# Changing a nanobody's interface with a DUF3717 protein

The target is a DUF3717 domain-containing protein from Rhizobiaceae, possibly a single domain of it.

Target sequence: MSFLSDMALEQTEIDIVYRALDLWCREIGAPIDSTDGRDVATVLLALYKTGHTNETALLAAMRRINPEGPIPASR

The site is mostly helical, mixing hydrophobic side chains with charged ones. The binder is a 125-residue nanobody, numbered sequentially rather than by an antibody scheme.

Starting design: EVQLVESGGGLVQPGGSLRLSCAASGVTSGNYFMGWFRQAPGKGREFVATHIKTRMIDRTNYADSVKGRFTISRDNAGNSVYLQMNSLRAEDTAVYYCLFINIKISGGLTISEYWGQGTQVTVSS

The predicted pose of the binder on its target:
Amino acid sequence: MSFLSDMALEQTEIDIVYRALDLWCREIGAPIDSTDGRDVATVLLALYKTGHTNETALLAAMRRINPEGPIPASR
Amino acid sequence: EVQLVESGGGLVQPGGSLRLSCAASGVTSGNYFMGWFRQAPGKGREFVATHIKTRMIDRTNYADSVKGRFTISRDNAGNSVYLQMNSLRAEDTAVYYCLFINIKISGGLTISEYWGQGTQVTVSS
């Protein structure tokens, strides 16, 4: 049996993820409202849910997943 | 409408194996985050395993306490996610929950979390 969760993140939690998303997208040269932005948001949220609950921890964990870092070639 | 159906829990002896299943319906294809979390008596809900898929990333990640013993997987054709649990220990006793997350970016960040009802895993002699 499953049901829709009403345990959506609080706005303060969403703001933390959004700040990390904004920083990462700026570094890679991608608009937030883009396919790249959606990919990054997906990974950042997963990292948040697995214990990386501040901006610094999120970005550090993101770099471990994507070793090319925030500045991709030819973007 | 997103629906999650969990199964596969039960009673097993130490060293045994179980396979948990989470069938998700009502989800769209594309990027996703799915995972398994657990809650032991008297403890908070803790991360066990995740599967993240985007255009560029298809990765799994595990809590240190389960690495080498548990494997998260997804069937090739469906919306089912599995957790293969081998070499089970008493400390693995918990209610296991499946999580599915949808993300939308259009004028802002919208996050929808869906949790199953949980399935009990008990590791005991």
């Amino acid at each position: 049996m499953s049901f829709l969760s009403d345990m959506a993140l609080e706005q303060t939690e969403i703001d933390i993820v959004y700040r990390a998303l904004d920083l990462w997208c700026r570094e890679i040269g991608a608009p937030i409202d883009s396919t790249d932005g959606r990919d990054v948001a997906t990974v950042l949220l997963a990292l948040y849910k697995t214990g990386h609950t501040n901006e610094t921890a999120l970005l550090a964990a993101m770099r471990r997943i994507n070793p090319e870092g925030p500045i991709p070639a030819s973007r | 409408e997103v629906q999650l159906v969990e199964s596969g829990g039960g009673l097993v002896q130490p060293g045994g194996s179980l396979r948990l299943s989470c069938a998700a319906s009502g989800v769209t294809s594309g990027n996703y985050f799915m995972g398994w979390f657990r809650q032991a008596p008297g403890k908070g809900r803790e991360f066990v395993a995740t599967h993240i898929k985007t255009r560029m990333i298809d990765r799994t990640n595990y809590a240190d306490s389960v690495k080498g013993r548990f494997t998260i997987s997804r069937d090739n054709a469906g919306n089912s996610v599995y957790l293969q649990m081998n070499s089970l220990r008493a400390e693995d006793t918990a209610v296991y929950y499946c999580l599915f997350i949808n993300i939308k970016i259009s004028g802002g960040l919208t996050i929808s979390e869906y949790w199953g009802q949980g399935t009990q895993v008990t590791v005991s002699s």

At the start, the binder's CDR1 and CDR2 loops sit around the target's Asp39, Thr42 and Ala46, while CDR3 reaches across the target's Leu45 to Val17 and Tyr18. All structures and outcomes here come from computation, not from experiment.

## L109T+E113R

Q: Is L109T+E113R expected to enhance or reduce affinity?

A: It is expected to reduce it, so the starting design stays. In CDR3, Leu109 rests against the target's Val17 and Tyr18, and Glu113 forms a salt bridge with the target's Lys49. The variant cannot be placed reliably. Threonine offers less hydrophobic surface and arginine would face a like charge, so either could be responsible.

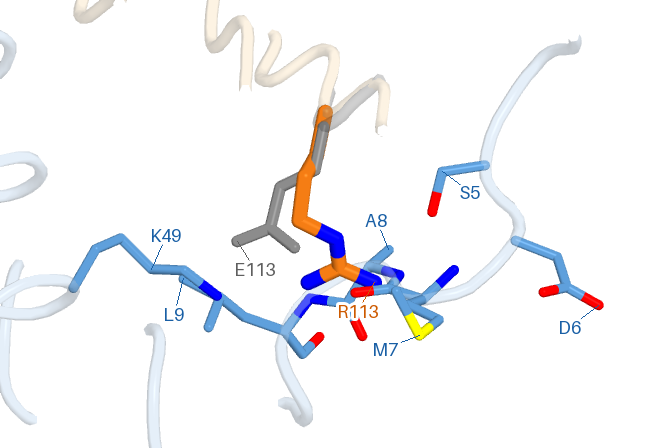
E113R laid onto the earlier pose near target Ala8, Leu9 and Lys49, with the old side chain gray, the new one orange and target residues blue. In every panel, a dashed line is a polar contact in that particular model; some don't hold up in repeat predictions, and the text doesn't count them.

## I105V+I111V

Q: If I105V+I111V were built, would it bind better than the starting design?

A: Most likely yes, by prediction, and both CDR3 changes carry forward. Position 105 keeps target Ile32 and adds Arg38, while 111 keeps target Leu45 and trades Leu9 for Ile14. The binder's Glu113 gains a hydrogen bond to the target's Leu9 backbone, although CDR2 loses some packing. Smaller hydrophobic side chains may let CDR3 settle more comfortably.

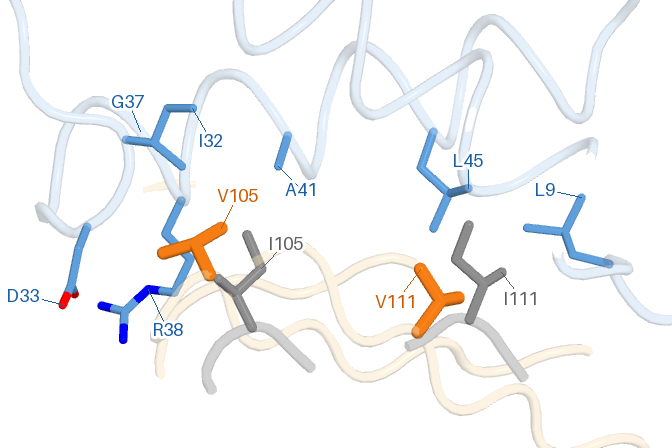
I105V+I111V with target Leu9, Ile32, Arg38 and Leu45.

## F33L+L99S

Q: Which label suits F33L+L99S: beneficial, detrimental or neutral?

A: Neutral for predicted binding, and neither change is kept. CDR1 position 33 holds on to target Ala46 and swaps Lys49 for Leu45. CDR3 position 99 gives up a glancing contact with that same lysine. The gains and losses seem to cancel.

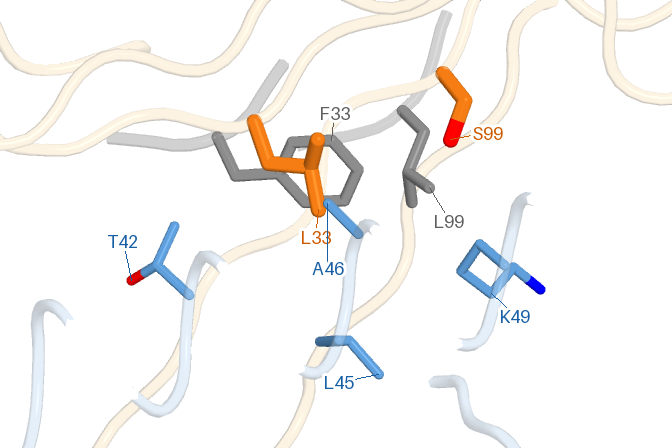
F33L+L99S with target Leu45, Ala46 and Lys49.

## I52P+I103R

Q: In which direction does I52P+I103R shift affinity?

A: Predicted affinity drops steeply, and the pair is discarded. Ile52 in CDR2 lies against target Ala46, and Ile103 in CDR3 against target Ala41, Thr42 and Leu45. No dependable pose emerges for the variant. Proline may distort CDR2, and arginine may force a long, charged side chain onto a largely nonpolar patch.

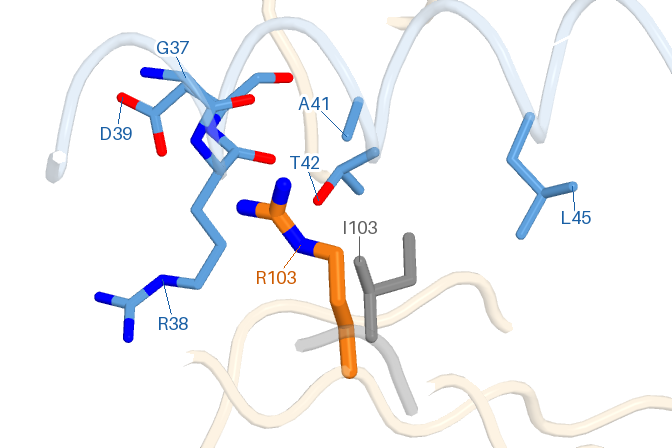
I103R laid onto the earlier pose, with target Ala41, Thr42 and Leu45.

## N31S+I103G

Q: Should we expect N31S+I103G to enhance affinity or reduce it?

A: We expect enhancement, and this becomes the best design so far. Ser31 in CDR1 preserves asparagine's hydrogen bond to target Asp39. Gly103 gives up isoleucine's packing and only grazes the target's Arg38, Thr42 and Leu45, while binder Leu99 settles against target Lys49. The contacts alone do not explain the gain; perhaps glycine lets the loop relax.

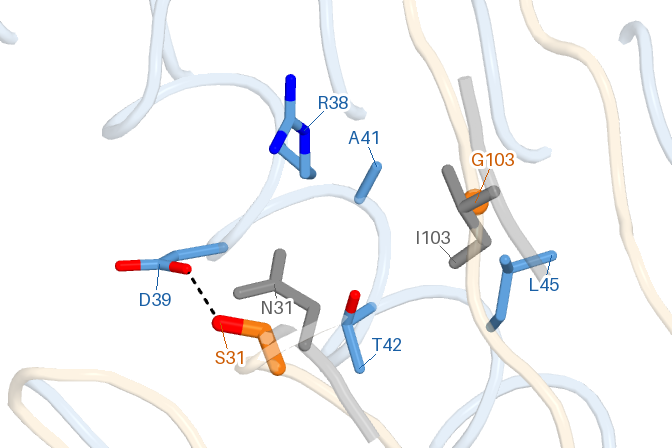
N31S+I103G with target Asp39, Thr42 and Leu45.

## T54V+V111K

Q: Would T54V+V111K, once built, beat the best design so far?

A: Probably not; its modelled binding falls far short, and it is dropped. Thr54 in CDR2 touches target Asp39, and binder Val111 sits against target Ile14 and Leu45. The variant's placement is uncertain. Burying lysine's charge among hydrophobic residues is a plausible cost, though losing the threonine hydroxyl may matter too.

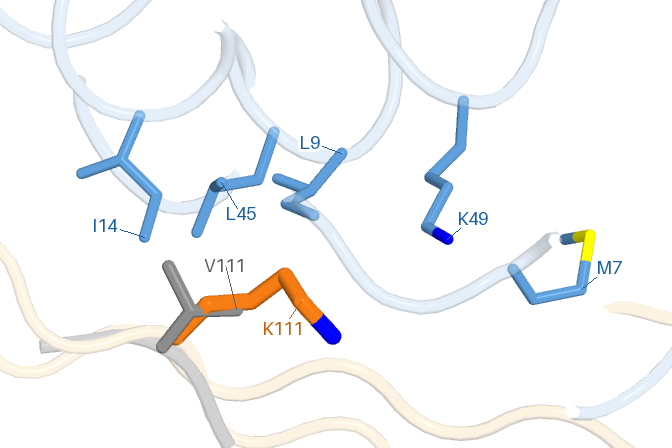
V111K with target Ile14, Leu45 and Lys49.

## S29K+L109R

Q: Is S29K+L109R beneficial, detrimental or neutral?

A: It is predicted to be strongly detrimental and is set aside. CDR1 position 29 has no lasting target contact with either side chain. Binder Leu109 covers the target's Ile14, Val17 and Tyr18, whereas arginine merely brushes Ile14. Uncovering this hydrophobic patch is the likelier cause.

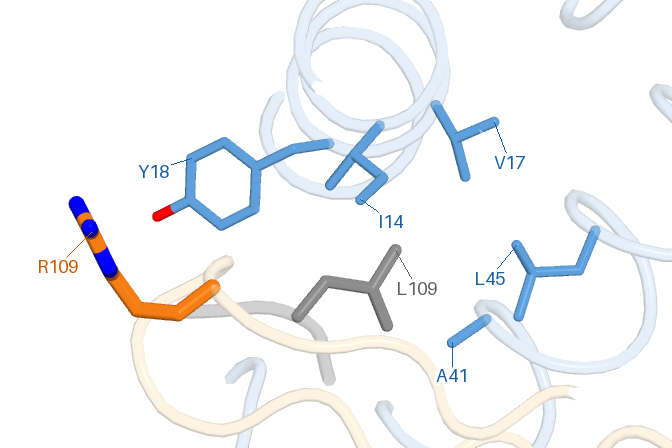
L109R with target Ile14, Val17 and Tyr18.

## T50L+L109P

Q: Which way does T50L+L109P move affinity?

A: Sharply downward in the prediction, so neither change stays. The binder's Thr50, in CDR2, only skims the target's own Thr50, while binder Leu109 covers the hydrophobic patch. The variant has no trustworthy pose. Proline lacks leucine's reach and constrains the backbone, which could disrupt CDR3, but T50L may share the blame.

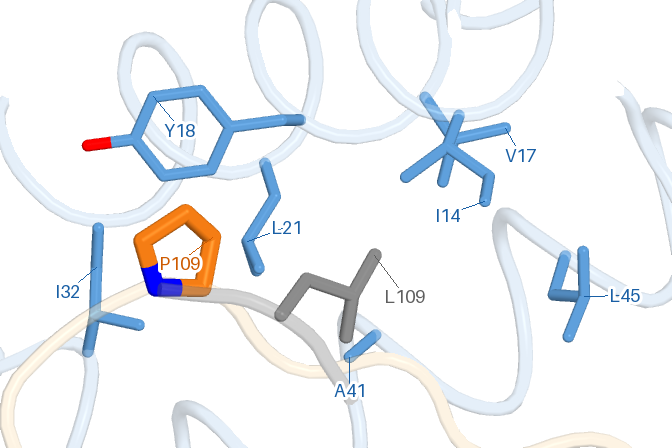
L109P with target Ile14, Val17 and Tyr18.

## Y32T+T54N

Q: Is Y32T+T54N expected to be affinity-enhancing or affinity-reducing?

A: It is expected to be reducing and is not kept. CDR1 position 32 lightly touches target Thr42 before and after. Binder Asn54 retains the contact with target Asp39 and adds a hydrogen bond to its backbone, and binder Met56 gains target Val40 and Met62. These added contacts leave the decline unexplained.

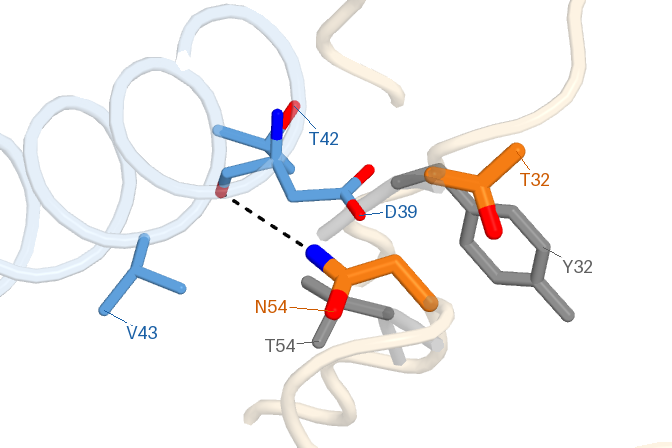
Y32T+T54N with target Asp39, Thr42 and Val43.

## S31D+F33L

Q: Suppose S31D+F33L were made: would it outbind the best design so far?

A: Probably not; it is predicted to fall short and is left behind. Binder position 31 exchanges its hydrogen bond to target Asp39 for a salt bridge with target Arg38, but puts a negative charge beside Asp39. Binder Leu33 loses phenylalanine's contact with target Lys49. Since F33L is tolerated alongside L99S, suspicion falls mainly on the aspartate.

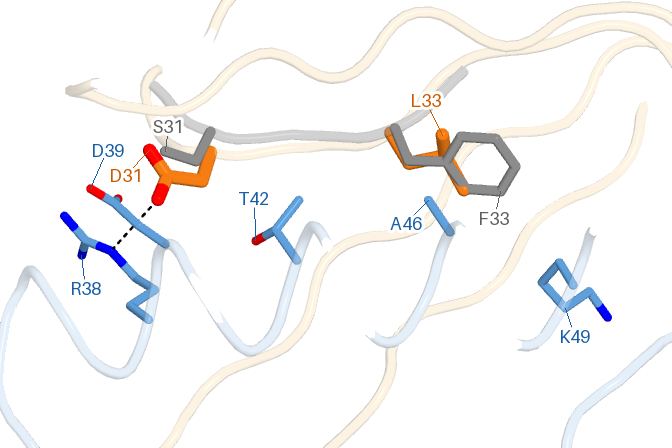
S31D+F33L with target Arg38, Asp39, Ala46 and Lys49.

## F33Y+I52V

Q: Would you call F33Y+I52V beneficial, detrimental or neutral?

A: Detrimental to computed affinity, so it goes no further. Binder Tyr33 meets target Ala46 and Lys49, as phenylalanine does. Binder Val52 keeps target Val43 but no longer reaches Ala46. Either the shorter reach or a poorly accommodated tyrosine hydroxyl could account for the loss.

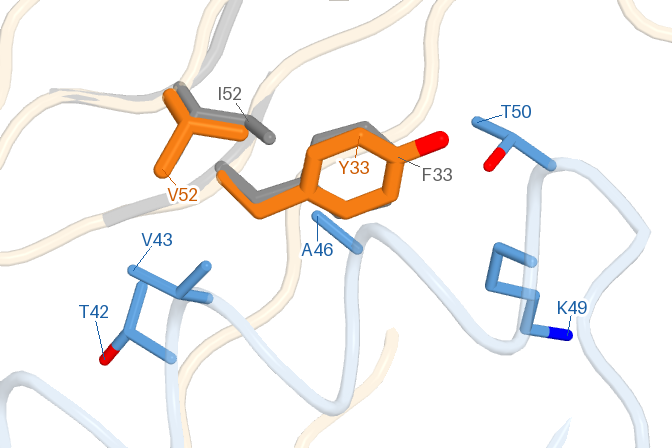
F33Y+I52V with target Val43, Ala46 and Lys49.

## I57L+V105A

Q: In which direction does I57L+V105A push affinity?

A: Neither; predicted affinity is about unchanged, and the pair is not adopted. In CDR2, Leu57 firms up faint contacts with target Val43 and Ile65. In CDR3, Ala105 keeps target Ile32 but loses Asp33. One loop may gain what the other gives up.

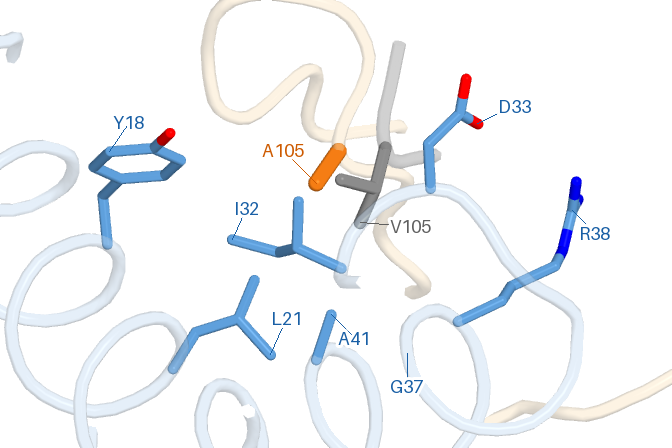
V105A with target Tyr18, Ile32 and Asp33.

## S31T+I101T

Q: Do you expect S31T+I101T to enhance or reduce affinity?

A: A reduction is expected, and the best design so far stands. Binder Thr31 keeps the hydrogen bond to target Asp39 and adds packing there and on Thr42. In CDR3, however, Thr101 loses isoleucine's hold on target Leu45 and Lys49. That lost nonpolar contact probably outweighs the addition.

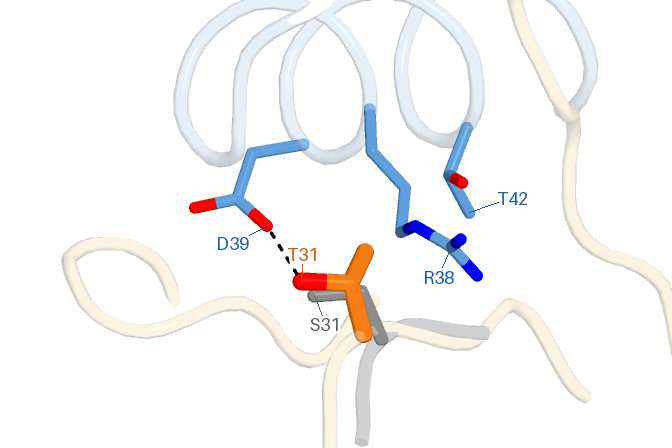
S31T with target Arg38, Asp39 and Thr42.

## F33A+N102S

Q: If built, would F33A+N102S beat the best design so far at binding?

A: Most likely yes, according to the prediction, and both changes are kept. Binder Ala33 gives up the ring's packing on target Ala46 and Lys49, and CDR3 position 102 still only grazes target Thr42 and Leu45. Next door, the Gly103 backbone gains a hydrogen bond to target Thr42. Either smaller side chain might make room for that approach.

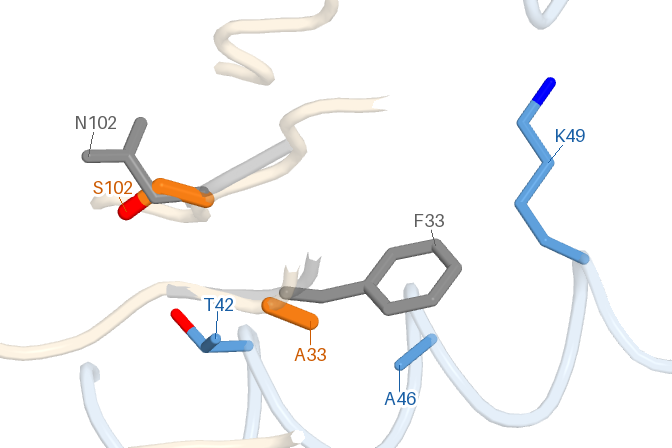
F33A+N102S with target Thr42, Ala46 and Lys49.

## T50I+T110I

Q: Beneficial, detrimental or neutral: which describes T50I+T110I?

A: Beneficial for modelled affinity, and the pair carries forward. Binder position 50 goes from skimming target Thr50 to packing against both it and Ala46, a suitable surface for isoleucine. CDR3 position 110 still makes no stable target contact, though binder Lys104 gains target Arg38. T50I offers the more direct explanation, but its effect is not isolated.

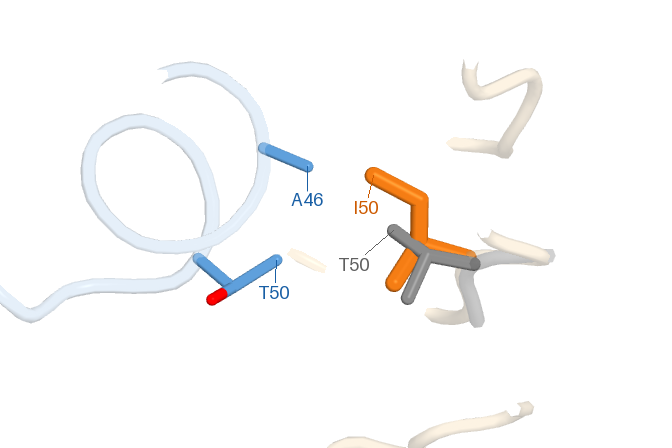
Binder T50I with the target's Ala46 and Thr50.

## G103P+G108V

Q: Which way does affinity go with G103P+G108V?

A: Downward, by prediction, so both CDR3 glycines stay. Pro103 lies against target Ala41, Thr42 and Leu45, but its backbone hydrogen bond goes to target Arg38 instead of Thr42. Val108 loses glycine's faint touch on target Tyr18. Despite new contacts elsewhere, the loop may need shapes that glycine adopts more easily.

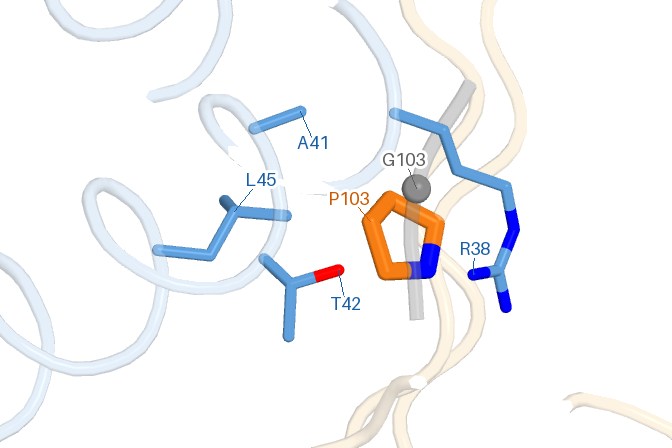
G103P with target Arg38, Ala41, Thr42 and Leu45.

## Y32H+L109F

Q: Is Y32H+L109F expected to raise or lower affinity?

A: It is expected to do neither and is not taken up. Binder position 32 remains in slight contact with target Thr42. Binder Phe109 keeps leucine's partners, target Ile14, Val17, Tyr18 and Leu45, and adds Leu21 and Ala41. The ring appears to fit here without bringing a net advantage.

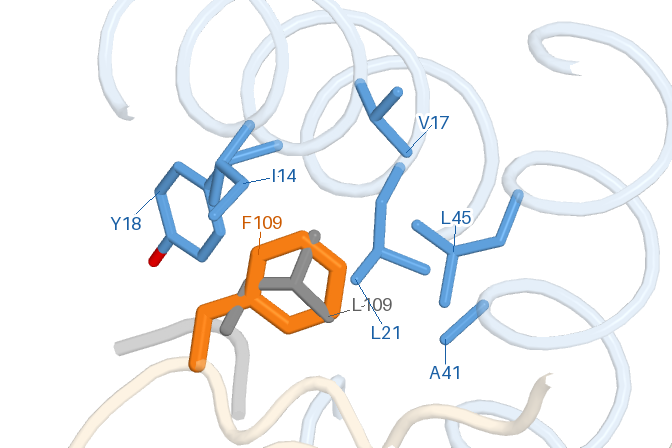
L109F with target Ile14, Val17, Tyr18 and Leu21.

## G30S+L109F

Q: Assuming G30S+L109F were built, would it outbind the best design so far?

A: Probably not; predicted binding falls short, and it is set aside. CDR1 position 30 has no steady hold on the target either way. The pose shifts, however, and binder Phe109 leaves leucine's patch for target Leu21, while framework contacts with target Phe3 and Met7 disappear. Serine may alter CDR1's shape, or the ring may fit only in some contexts.

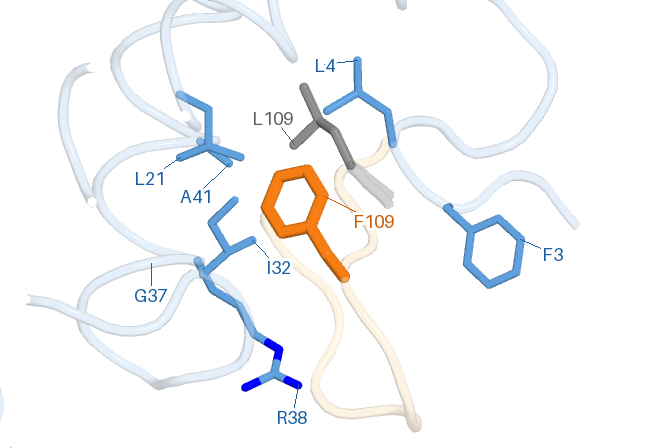
L109F with the old binder laid onto the new pose, showing target Leu21, Ile32 and Ala41.

## The resulting design

The overall best carries N31S+F33A+T50I+N102S+I103G+I105V+T110I+I111V. It is predicted to bind far better than the starting design, and its interface is modelled with confidence.

Final sequence: EVQLVESGGGLVQPGGSLRLSCAASGVTSGSYAMGWFRQAPGKGREFVAIHIKTRMIDRTNYADSVKGRFTISRDNAGNSVYLQMNSLRAEDTAVYYCLFISGKVSGGLIVSEYWGQGTQVTVSS

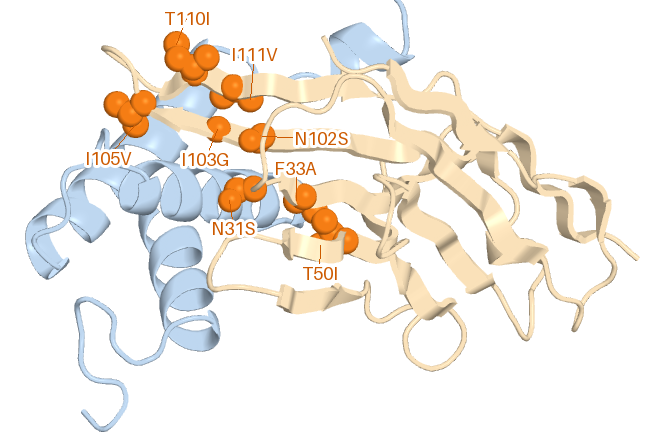
The whole final complex, with the target pale blue, the binder pale orange and side chains that differ from the start as orange spheres.

## What does this target want from a binder?

The predictions favor hydrophobic CDR3 side chains: Leu109 on the target's Ile14, Val17 and Tyr18, Ile101 and Val111 on its Leu45, and Val105 on its Ile32. In CDR2, they favor Ile50 and Ile52 around target Ala46. Small residues at binder positions 33, 102 and 103 accompany a backbone hydrogen bond to target Thr42.

Polar contacts surround this core. Binder Ser31 hydrogen-bonds to target Asp39, binder Arg55 pairs with target Asp36 and Asp39, and binder Glu113 pairs with target Lys49. Framework residues, including Phe37, Tyr97 and Trp115, cover the target's N-terminal helix.

Because the changes come in pairs, lessons about single positions remain inferences. The predictions disfavor charged or polar residues at binder positions 101, 109 and 111, arginine at 103, proline at 52, 103 or 109, and new like charges beside target Asp39 or Lys49. They favor keeping the hydrophobic patches covered while leaving room near target Thr42, and extra contacts alone do not ensure better predicted binding.